# Designing a nanobody against acetoacetate decarboxylase

The target is an acetoacetate decarboxylase from the Terrabacteria group, and the sequence shown may be a single domain of it.

Target sequence: MAVIVRKWFGLGRLPADLRCQVEAEGLIYLAEYVAVTRRFTGVIPGLRASHSIASYVGALAFTEQRVLGTLSMVPKLAGRVVDARWDGPQAGAATAEISPTGLQLDLDVADVDPKFSGQLALHFKATIGEDVLSRLPRRSLAFDVPAEYVNLAVGVTYSP

Starting nanobody: QVQLQESGGGLVQAGGSLRLSCAASGSIDDIFGMGWYRQAPGKEREFVAGIFVFGATFYADSVKGRFTISRDNAKNTVYLQMNSLKPEDTAVYYCAVKSGLYGPIFDQNTDSVDYWGQGTQVTVSS

Folding the sequences together gives this model.
């Protein structure tokens, strides 16, 4: 008996196109309907926050090629906030740490756009077994993040 | 429209337990998340705990390990089991519903909440 609101089925899942991509890349790990805690202190166009904490639902995937993290929100059902290749240059505004408790993203947003200031953190809460962790090329990454990912994570519209 | 009815508040000694309930009625198919906020005298309303319609749970740092949120899908009711209560947990507890998809499920502020209950008083004595 379906008493769950069916229009929410896509929230917390990877969109179909991303799901196909991660499966083609050699999927190592997928967690959907993931609790994501966002912490933000700073200033971007349209928002000033001090110790702002918010909760999202999202998805986390590790493939043989990359780490992919999404937040679910309307009008787009899901948007990427992490998309980093294992073989990237390991330099950039963001760092990610993968552990048995999930993925921790930390970001000095001034390094993304000169109009931004402050610190953004996302924690994707997931239980990641050692069988998965041992298959990852690395557990610590550094990478660049487009400004659109910052705006998505803090809930403001990006206008380039 | 969603209507919310809280119950289960009261007076309890420090270290004790209470279980709050919040029953939702009306346009319940639009409910995305349900949760609890609280407001102590002279303070702003603050997030306590929330649950996403498919089961993910969220807790304020101050209540982690002591409070548990759960949902009875058949009754459209959420529960807050509050254990190891402290005098600083004294507040009016409000049931909250997120029915729109704009922004986060829950904000530690009140900005994400679409519907509020009338509140139930919890008083924890020394």
């Amino acid at each position: 008996m379906a008493v769950i609101v069916r229009k929410w089925f896509g929230l917390g899942r990877l969109p179909a196109d991303l799901r196909c991509q991660v499966e083609a890349e050699g999927l190592i790990y997928l967690a959907e309907y993931v609790a994501v805690t966002r912490r933000f202190t700073g200033v971007i166009p349209g928002l000033r926050a001090s110790h702002s904490i918010a909760s999202y639902v999202g998805a986390l995937a590790f493939t043989e090629q990359r780490v992919l993290g999404t937040l679910s929100m309307v009008p787009k059902l899901a948007g990427r906030v992490v998309d980093a290749r294992w073989d990237g240059p390991q330099a950039g505004a963001a760092t990610a740490e993968i552990s048995p408790t999930g993925l921790q993203l930390d970001l000095d947003v001034a390094d993304v756009d000169p109009k931004f200031s402050g610190q953004l953190a996302l924690h994707f809460k997931a239980t990641i077994g050692e069988d998965v962790l041992s298959r990852l090329p690395r557990r610590s990454l550094a990478f660049d993040v487009p400004a659109e990912y910052v705006n998505l994570a803090v809930g403001v519209t990006y206008s380039p | 429209q969603v209507q919310l009815q809280e119950s289960g508040g009261g007076l309890v000694q420090a270290g004790g337990s209470l279980r709050l309930s919040c029953a939702a009625s009306g346009s319940i198919d639009d409910i995305f998340g349900m949760g609890w906020y609280r407001q102590a005298p002279g303070k702003e309303r603050e997030f306590v705990a929330g649950i996403f319609v498919f089961g993910a749970t969220f807790y304020a740092d101050s209540v982690k390990g002591r409070f548990t949120i759960s949902r009875d899908n058949a009754k459209n009711t959420v529960y807050l089991q509050m254990n190891s209560l402290k005098p600083e947990d004294t507040a009016v507890y409000y049931c909250a519903v997120k029915s729109g998809l704009y922004g986060p499920i829950f904000d530690q502020n009140t900005d994400s909440v679409d519907y509020w209950g009338q509140g139930t008083q919890v008083t924890v004595s020394s």

The target's site spans a helix bearing Lys7, Trp8 and Phe9, a strand surface including Ala35 and Ile53 to Val57, and loop residues such as Leu11, Tyr33, Met73 and Val74. The nanobody meets it mainly through three binding loops, CDR1, CDR2 and CDR3. Numbering is sequential along each chain and follows no antibody scheme.

All structures and binding outcomes here are computed, and none has been measured. Each candidate is made from, and compared with, the incumbent, meaning the best design so far.

## CDR3 beside the target's Val74

Problem: In the binder's CDR3, Leu101 rests against target Trp8 and Val74 and shares a backbone hydrogen bond with Val74, while Gly103 grazes target Tyr56 and Met73. If L101I and G103L went into the binder, would the modelled complex be more or less stable?

Solution: Far less stable, by prediction. The candidate has no reliable bound structure, so its contacts are unknown. Isoleucine branches closer to the backbone than leucine, and replacing glycine adds bulk and limits flexibility, so either change might distort the loop.

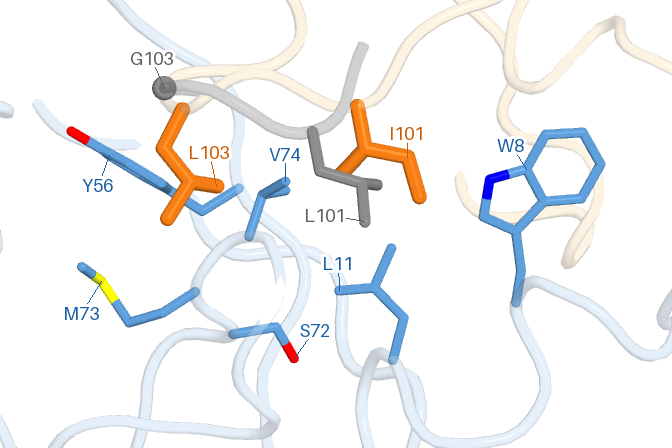
Replacements L101I and G103L are shown near target Trp8, Tyr56, Met73 and Val74, with old side chains gray, new ones orange and target residues blue. These views use one predicted model apiece and draw its polar contacts as dashes; some don't hold up in repeat predictions, and the text doesn't count them.

Problem: Binder Leu101 lies against target Trp8 and Val74. Is the L101A variant predicted to enhance binding?

Solution: No, it reduces predicted binding. No dependable placement emerges. Alanine can still form backbone hydrogen bonds, so the likely cost is the loss of leucine's hydrophobic reach.

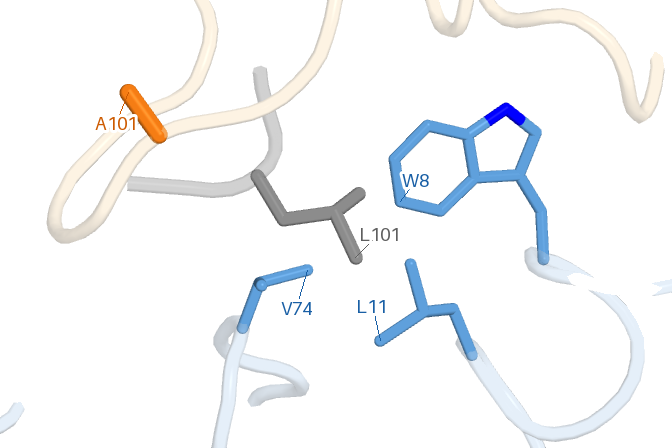
Replacement L101A is shown with target Trp8, Leu11 and Val74.

## CDR2 and CDR3 across the strands

Problem: Binder Ala56 in CDR2 lightly touches target Tyr33 and Ala35. In CDR3, Gly100 has no consistent partner and Tyr102 brushes target Val74. Do A56V, G100S and Y102R leave predicted binding unchanged?

Solution: No, predicted binding goes up, and this candidate becomes the incumbent. Val56 now nestles against target Tyr33 and Ala35, Ser100 has no steady contact, and Arg102 only skims target Met73 and Thr157. Valine's extra methyl groups plausibly fill space that alanine leaves open, although no replacement can be credited alone.

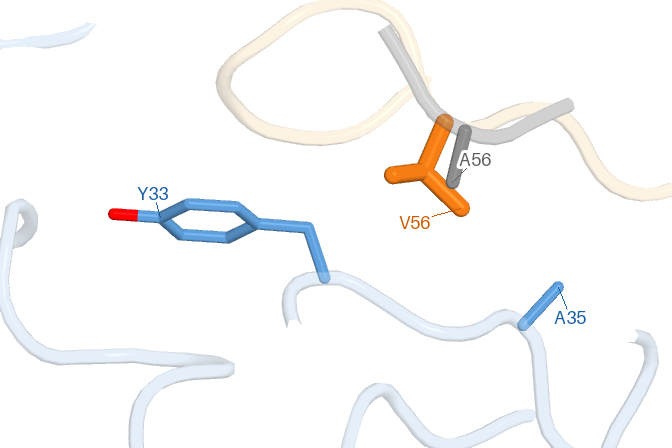
Replacement A56V is shown with target Tyr33 and Ala35.

Problem: In CDR2, Phe54 lies against target Phe9 and Tyr33, and Val56 against target Tyr33 and Ala35. In CDR3, Pro104 meets target Ala54 and Tyr56. Estimate whether F54L, V56R and P104S together improve, impair or maintain binding.

Solution: They likely impair it severely. The complex cannot be modelled with confidence. Removing an aromatic ring, putting a charge on a nonpolar patch and giving up proline's rigidity could each contribute.

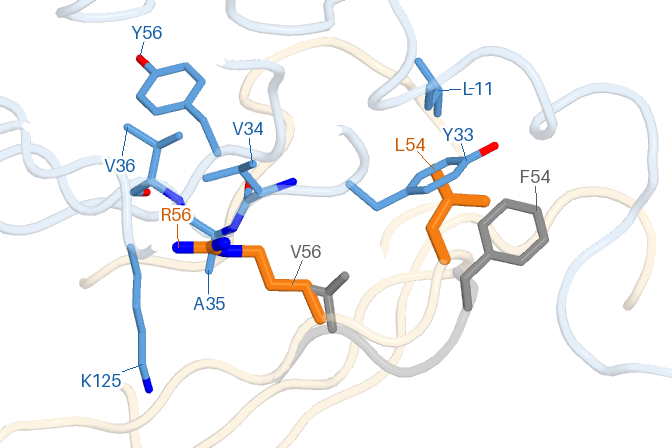
Replacements F54L and V56R are laid onto the earlier design's pose, near target Tyr33, Ala35 and Tyr56.

Problem: Gln108 in the binder's CDR3 forms a backbone hydrogen bond with target Ile53. If Q108L went in, would the modelled complex be more or less stable?

Solution: The prediction is a much less stable complex. No trustworthy arrangement is found, and the old contact does not explain the loss, because leucine has the same backbone groups. The position may prefer a polar side chain.

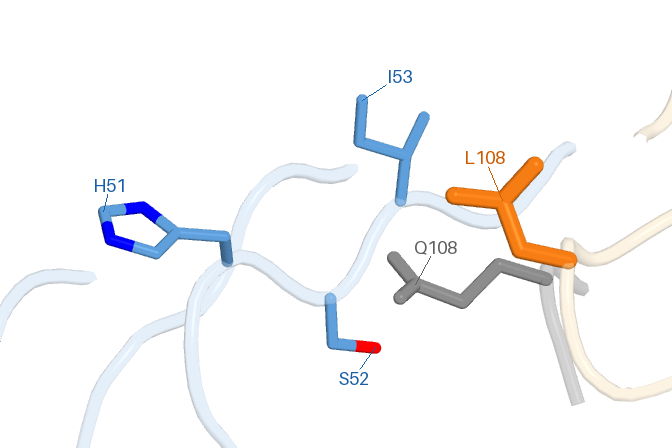
Replacement Q108L is shown with target His51, Ser52 and Ile53.

Problem: Phe58 in the binder's CDR2 covers target Ala35, Ser55 and Tyr56. Is the F58L variant expected to enhance binding?

Solution: No, it sharply reduces predicted binding. The binder's placement becomes uncertain. Since leucine is also hydrophobic, this stretch of strand probably needs the broad, flat face of a ring.

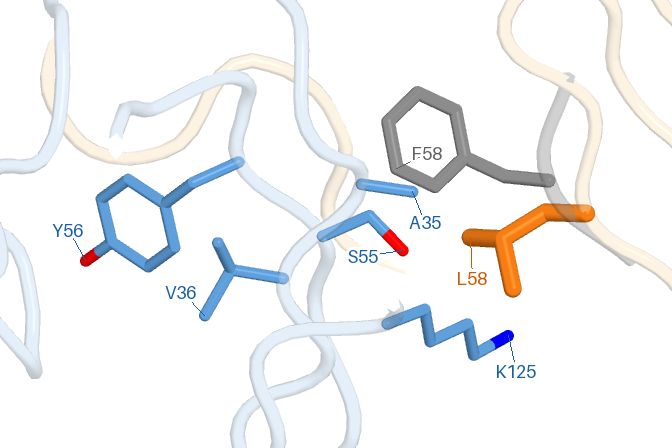
Replacement F58L is shown with target Ala35, Ser55 and Tyr56.

Problem: In CDR1, Ile28 has no steady partner and Ile31 grazes target Ile4 and Trp8. In CDR3, Ile105 shares a backbone hydrogen bond with target Ser55 and leans on target Tyr56 and Val57. Do I28M, I31Y and I105V leave predicted binding unchanged?

Solution: No, predicted binding goes down. Met28 finds no partner either, and Tyr31 only brushes target Trp8. Val105 keeps the hydrogen bond and the Tyr56 contact but loses Val57. Its shorter side chain may fit less well, though the CDR1 replacements could also be responsible.

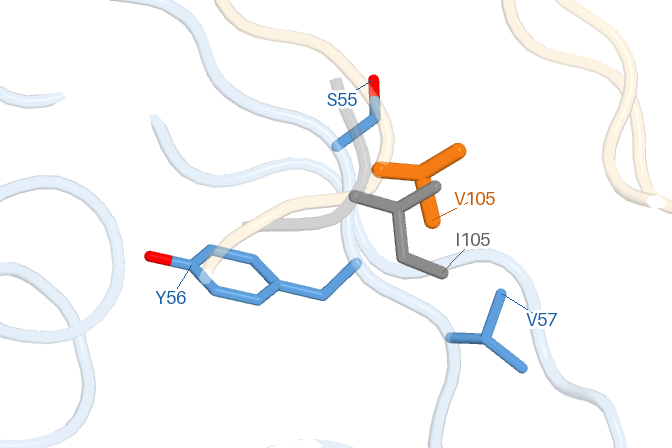
Replacement I105V is shown with target Ser55, Tyr56 and Val57.

Problem: Binder Gly103 makes only glancing contact with target Tyr56 and Met73. Estimate whether G103T improves, impairs or maintains binding.

Solution: It likely impairs binding. Thr103 makes fuller contact with both target residues, so the contacts do not explain the result. The loop may depend on glycine's small size or on backbone angles that threonine adopts poorly.

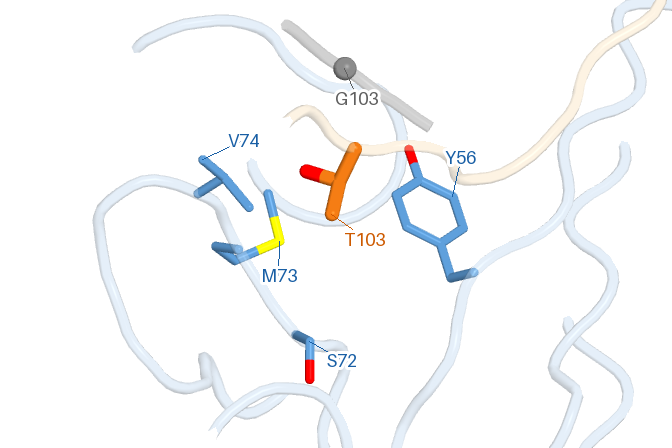
Replacement G103T is shown near target Tyr56 and Met73, with the old binder laid onto the new pose.

## Around the target's Ile53 and Trp8

Problem: Binder Arg102 skims target Met73 and Thr157, and binder Gln108 pairs its backbone with that of target Ile53. If R102G and Q108L went in, would the modelled complex be more or less stable?

Solution: Far less stable, as computed. There is no reliable structure to inspect. Q108L alone gives a large predicted loss and may suffice to explain this one. R102G does not rescue it, and its own effect is unknown.

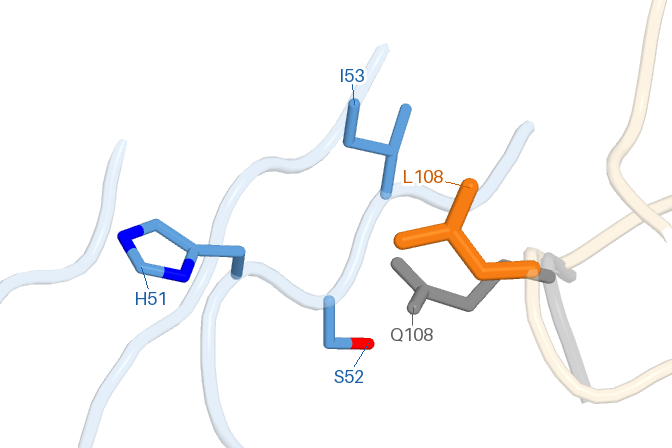
Replacement Q108L appears beside target His51, Ser52 and Ile53.

Problem: Binder Phe54 sits against target Phe9 and Tyr33. In CDR3, Ser99 just reaches target Trp8, and Gly103 grazes target Tyr56 and Met73. Is the variant with F54Y, S99R and G103A predicted to enhance binding?

Solution: No, it greatly reduces predicted binding. Its contacts cannot be assigned with confidence. A hydroxyl in an aromatic cluster, a bulky charge near the target's helix and a less flexible CDR3 are all possible causes.

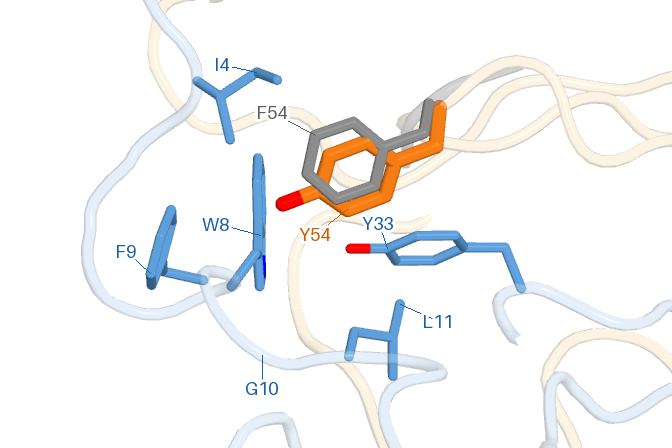
Replacement F54Y is shown with target Trp8, Phe9, Leu11 and Tyr33.

Problem: Phe32 in CDR1 rests on target Trp8 and Leu11, and binder Gln108 has its backbone hydrogen bond to target Ile53. Do F32L and Q108D leave predicted binding unchanged?

Solution: No, predicted binding goes up, and both replacements pass into the new incumbent. Leu32 retains target Trp8 but gives up Leu11, while Asp108 loses the hydrogen bond and only brushes Ile53. These thinner contacts do not explain the gain, and neither replacement is isolated. Aspartate does fit the idea that position 108 prefers a polar residue.

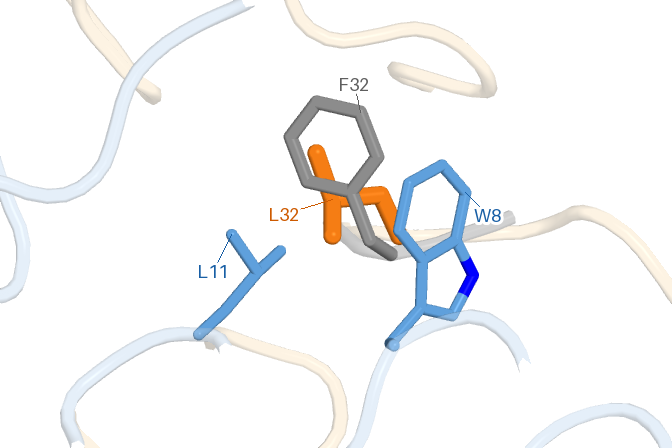
Replacement F32L is shown with target Trp8 and Leu11.

## The target's Ser55 strand and the nearby helix

Problem: In the incumbent, Ile105 shares a backbone hydrogen bond with target Ser55 and lies against target Val57. Estimate whether I105L improves, impairs or maintains binding.

Solution: It likely improves binding, and the candidate becomes the incumbent. Leu105 keeps the hydrogen bond but no longer presses on Val57, while binder Phe106 now settles against target Ser55. Moving the branch point away from the backbone, without shortening the side chain as valine does, may seat the loop better along the strand.

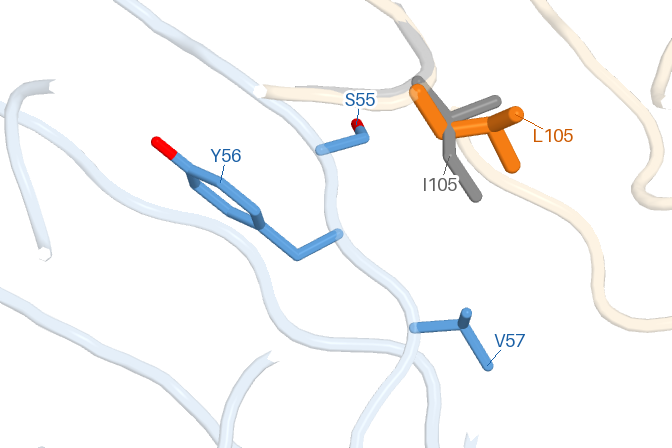
Replacement I105L is shown with target Ser55, Tyr56 and Val57.

Problem: Binder Phe58 covers target Ala35, Ser55 and Tyr56, and binder Gly103 grazes target Met73. If F58Y and G103K went in, would the modelled complex be more or less stable?

Solution: It is predicted to be less stable. Tyr58 preserves the ring's contacts and adds a hydrogen bond to the backbone of target Tyr56, while Lys103 only skims target Met73 and Gly155. Given the result for G103T, losing glycine is the likelier cause, but tyrosine's own effect remains unknown.

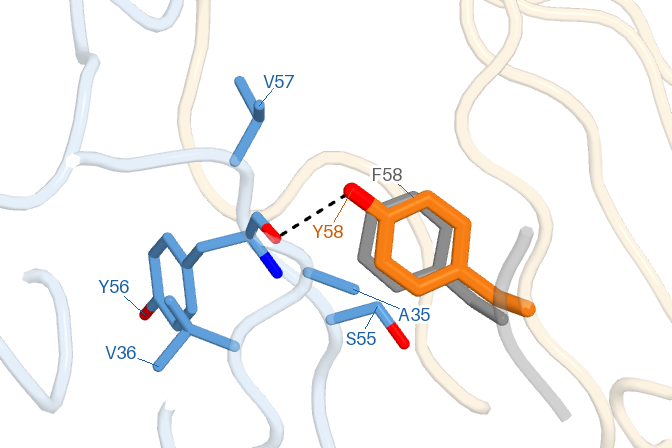
Replacement F58Y is shown with target Ala35, Ser55 and Tyr56.

Problem: Ser99 in the binder's CDR3 has only faint contact with target Trp8. Is the S99K variant expected to enhance binding?

Solution: No, predicted binding is essentially unaltered, and the incumbent keeps serine. Lys99 touches Trp8 just as lightly, which suggests that this position has room for a long, charged side chain but gains little from it.

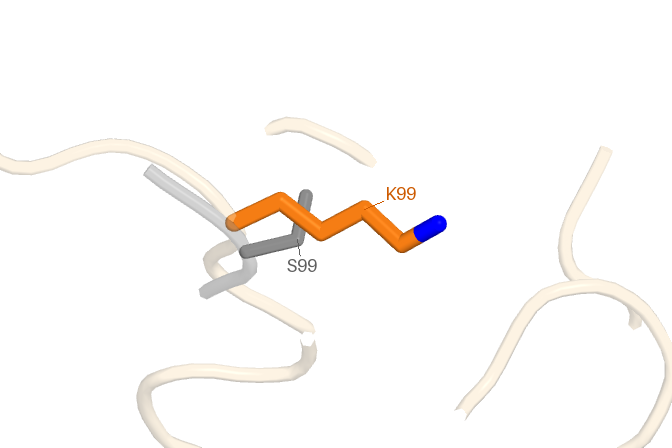
Replacement S99K is shown with no target residue close enough to be drawn.

Problem: Asp29 in CDR1 brushes target Val3, Ile4 and Lys7, and Phe52 in CDR2 sits against target Leu11, Tyr33 and Val57. Do D29N and F52L leave predicted binding unchanged?

Solution: No, predicted binding goes down. Asn29 has no steady contact, and Leu52 only grazes target Val57. Binder Phe54 also loses target Phe9, although binder Leu105 gains packing against target Tyr56 and Val57. The smaller residue at 52 probably underfills a hydrophobic patch, but removing a negative charge near target Lys7 may matter too.

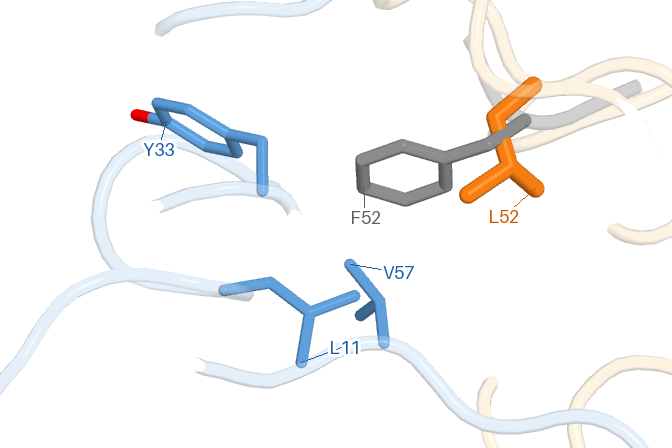
Replacement F52L is shown with target Leu11, Tyr33 and Val57.

## The whole interface

The best design carries F32L, A56V, G100S, Y102R, I105L and Q108D. It is predicted to bind far better than the starting nanobody, and its interface is modelled with confidence.

Final nanobody: QVQLQESGGGLVQAGGSLRLSCAASGSIDDILGMGWYRQAPGKEREFVAGIFVFGVTFYADSVKGRFTISRDNAKNTVYLQMNSLKPEDTAVYYCAVKSSLRGPLFDDNTDSVDYWGQGTQVTVSS

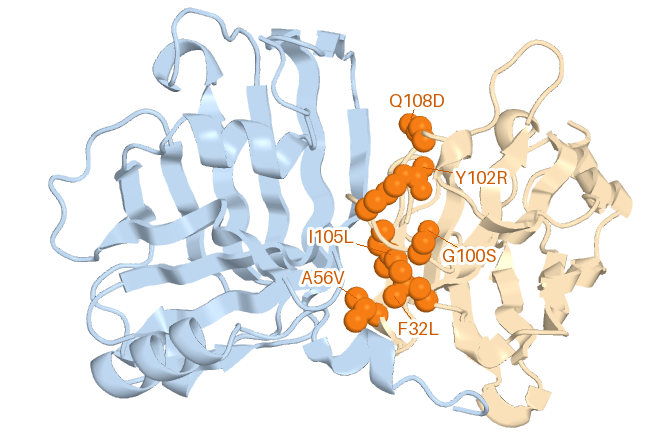
The final complex is shown with the target pale blue, the binder pale orange and the side chains that differ from the start as orange spheres.

The predictions favor a hydrophobic, aromatic CDR2. Binder Phe58 covers target Ala35, Ser55 and Tyr56, and gives the clearest evidence that a ring is needed. Binder Phe52, Phe54 and Val56 gather around target Tyr33, though the support for these choices comes from combined replacements. Binder Leu32, Val53 and Phe54 meet target Trp8. Modelled salt bridges join binder Asp30 to target Lys7 and binder Asp61 to target Arg39, but no candidate tests them.

In CDR3, the predictions favor leucine at 101 against target Leu11, Met73 and Val74, glycine at 103, and leucine at 105, whose backbone bonds to target Ser55 alongside that of binder Phe106. They are also consistent with keeping proline at 104 and a polar residue such as aspartate at 108. They argue against shrinking Leu101, replacing Gly103, putting leucine at 108 or trading the CDR2 rings for leucine.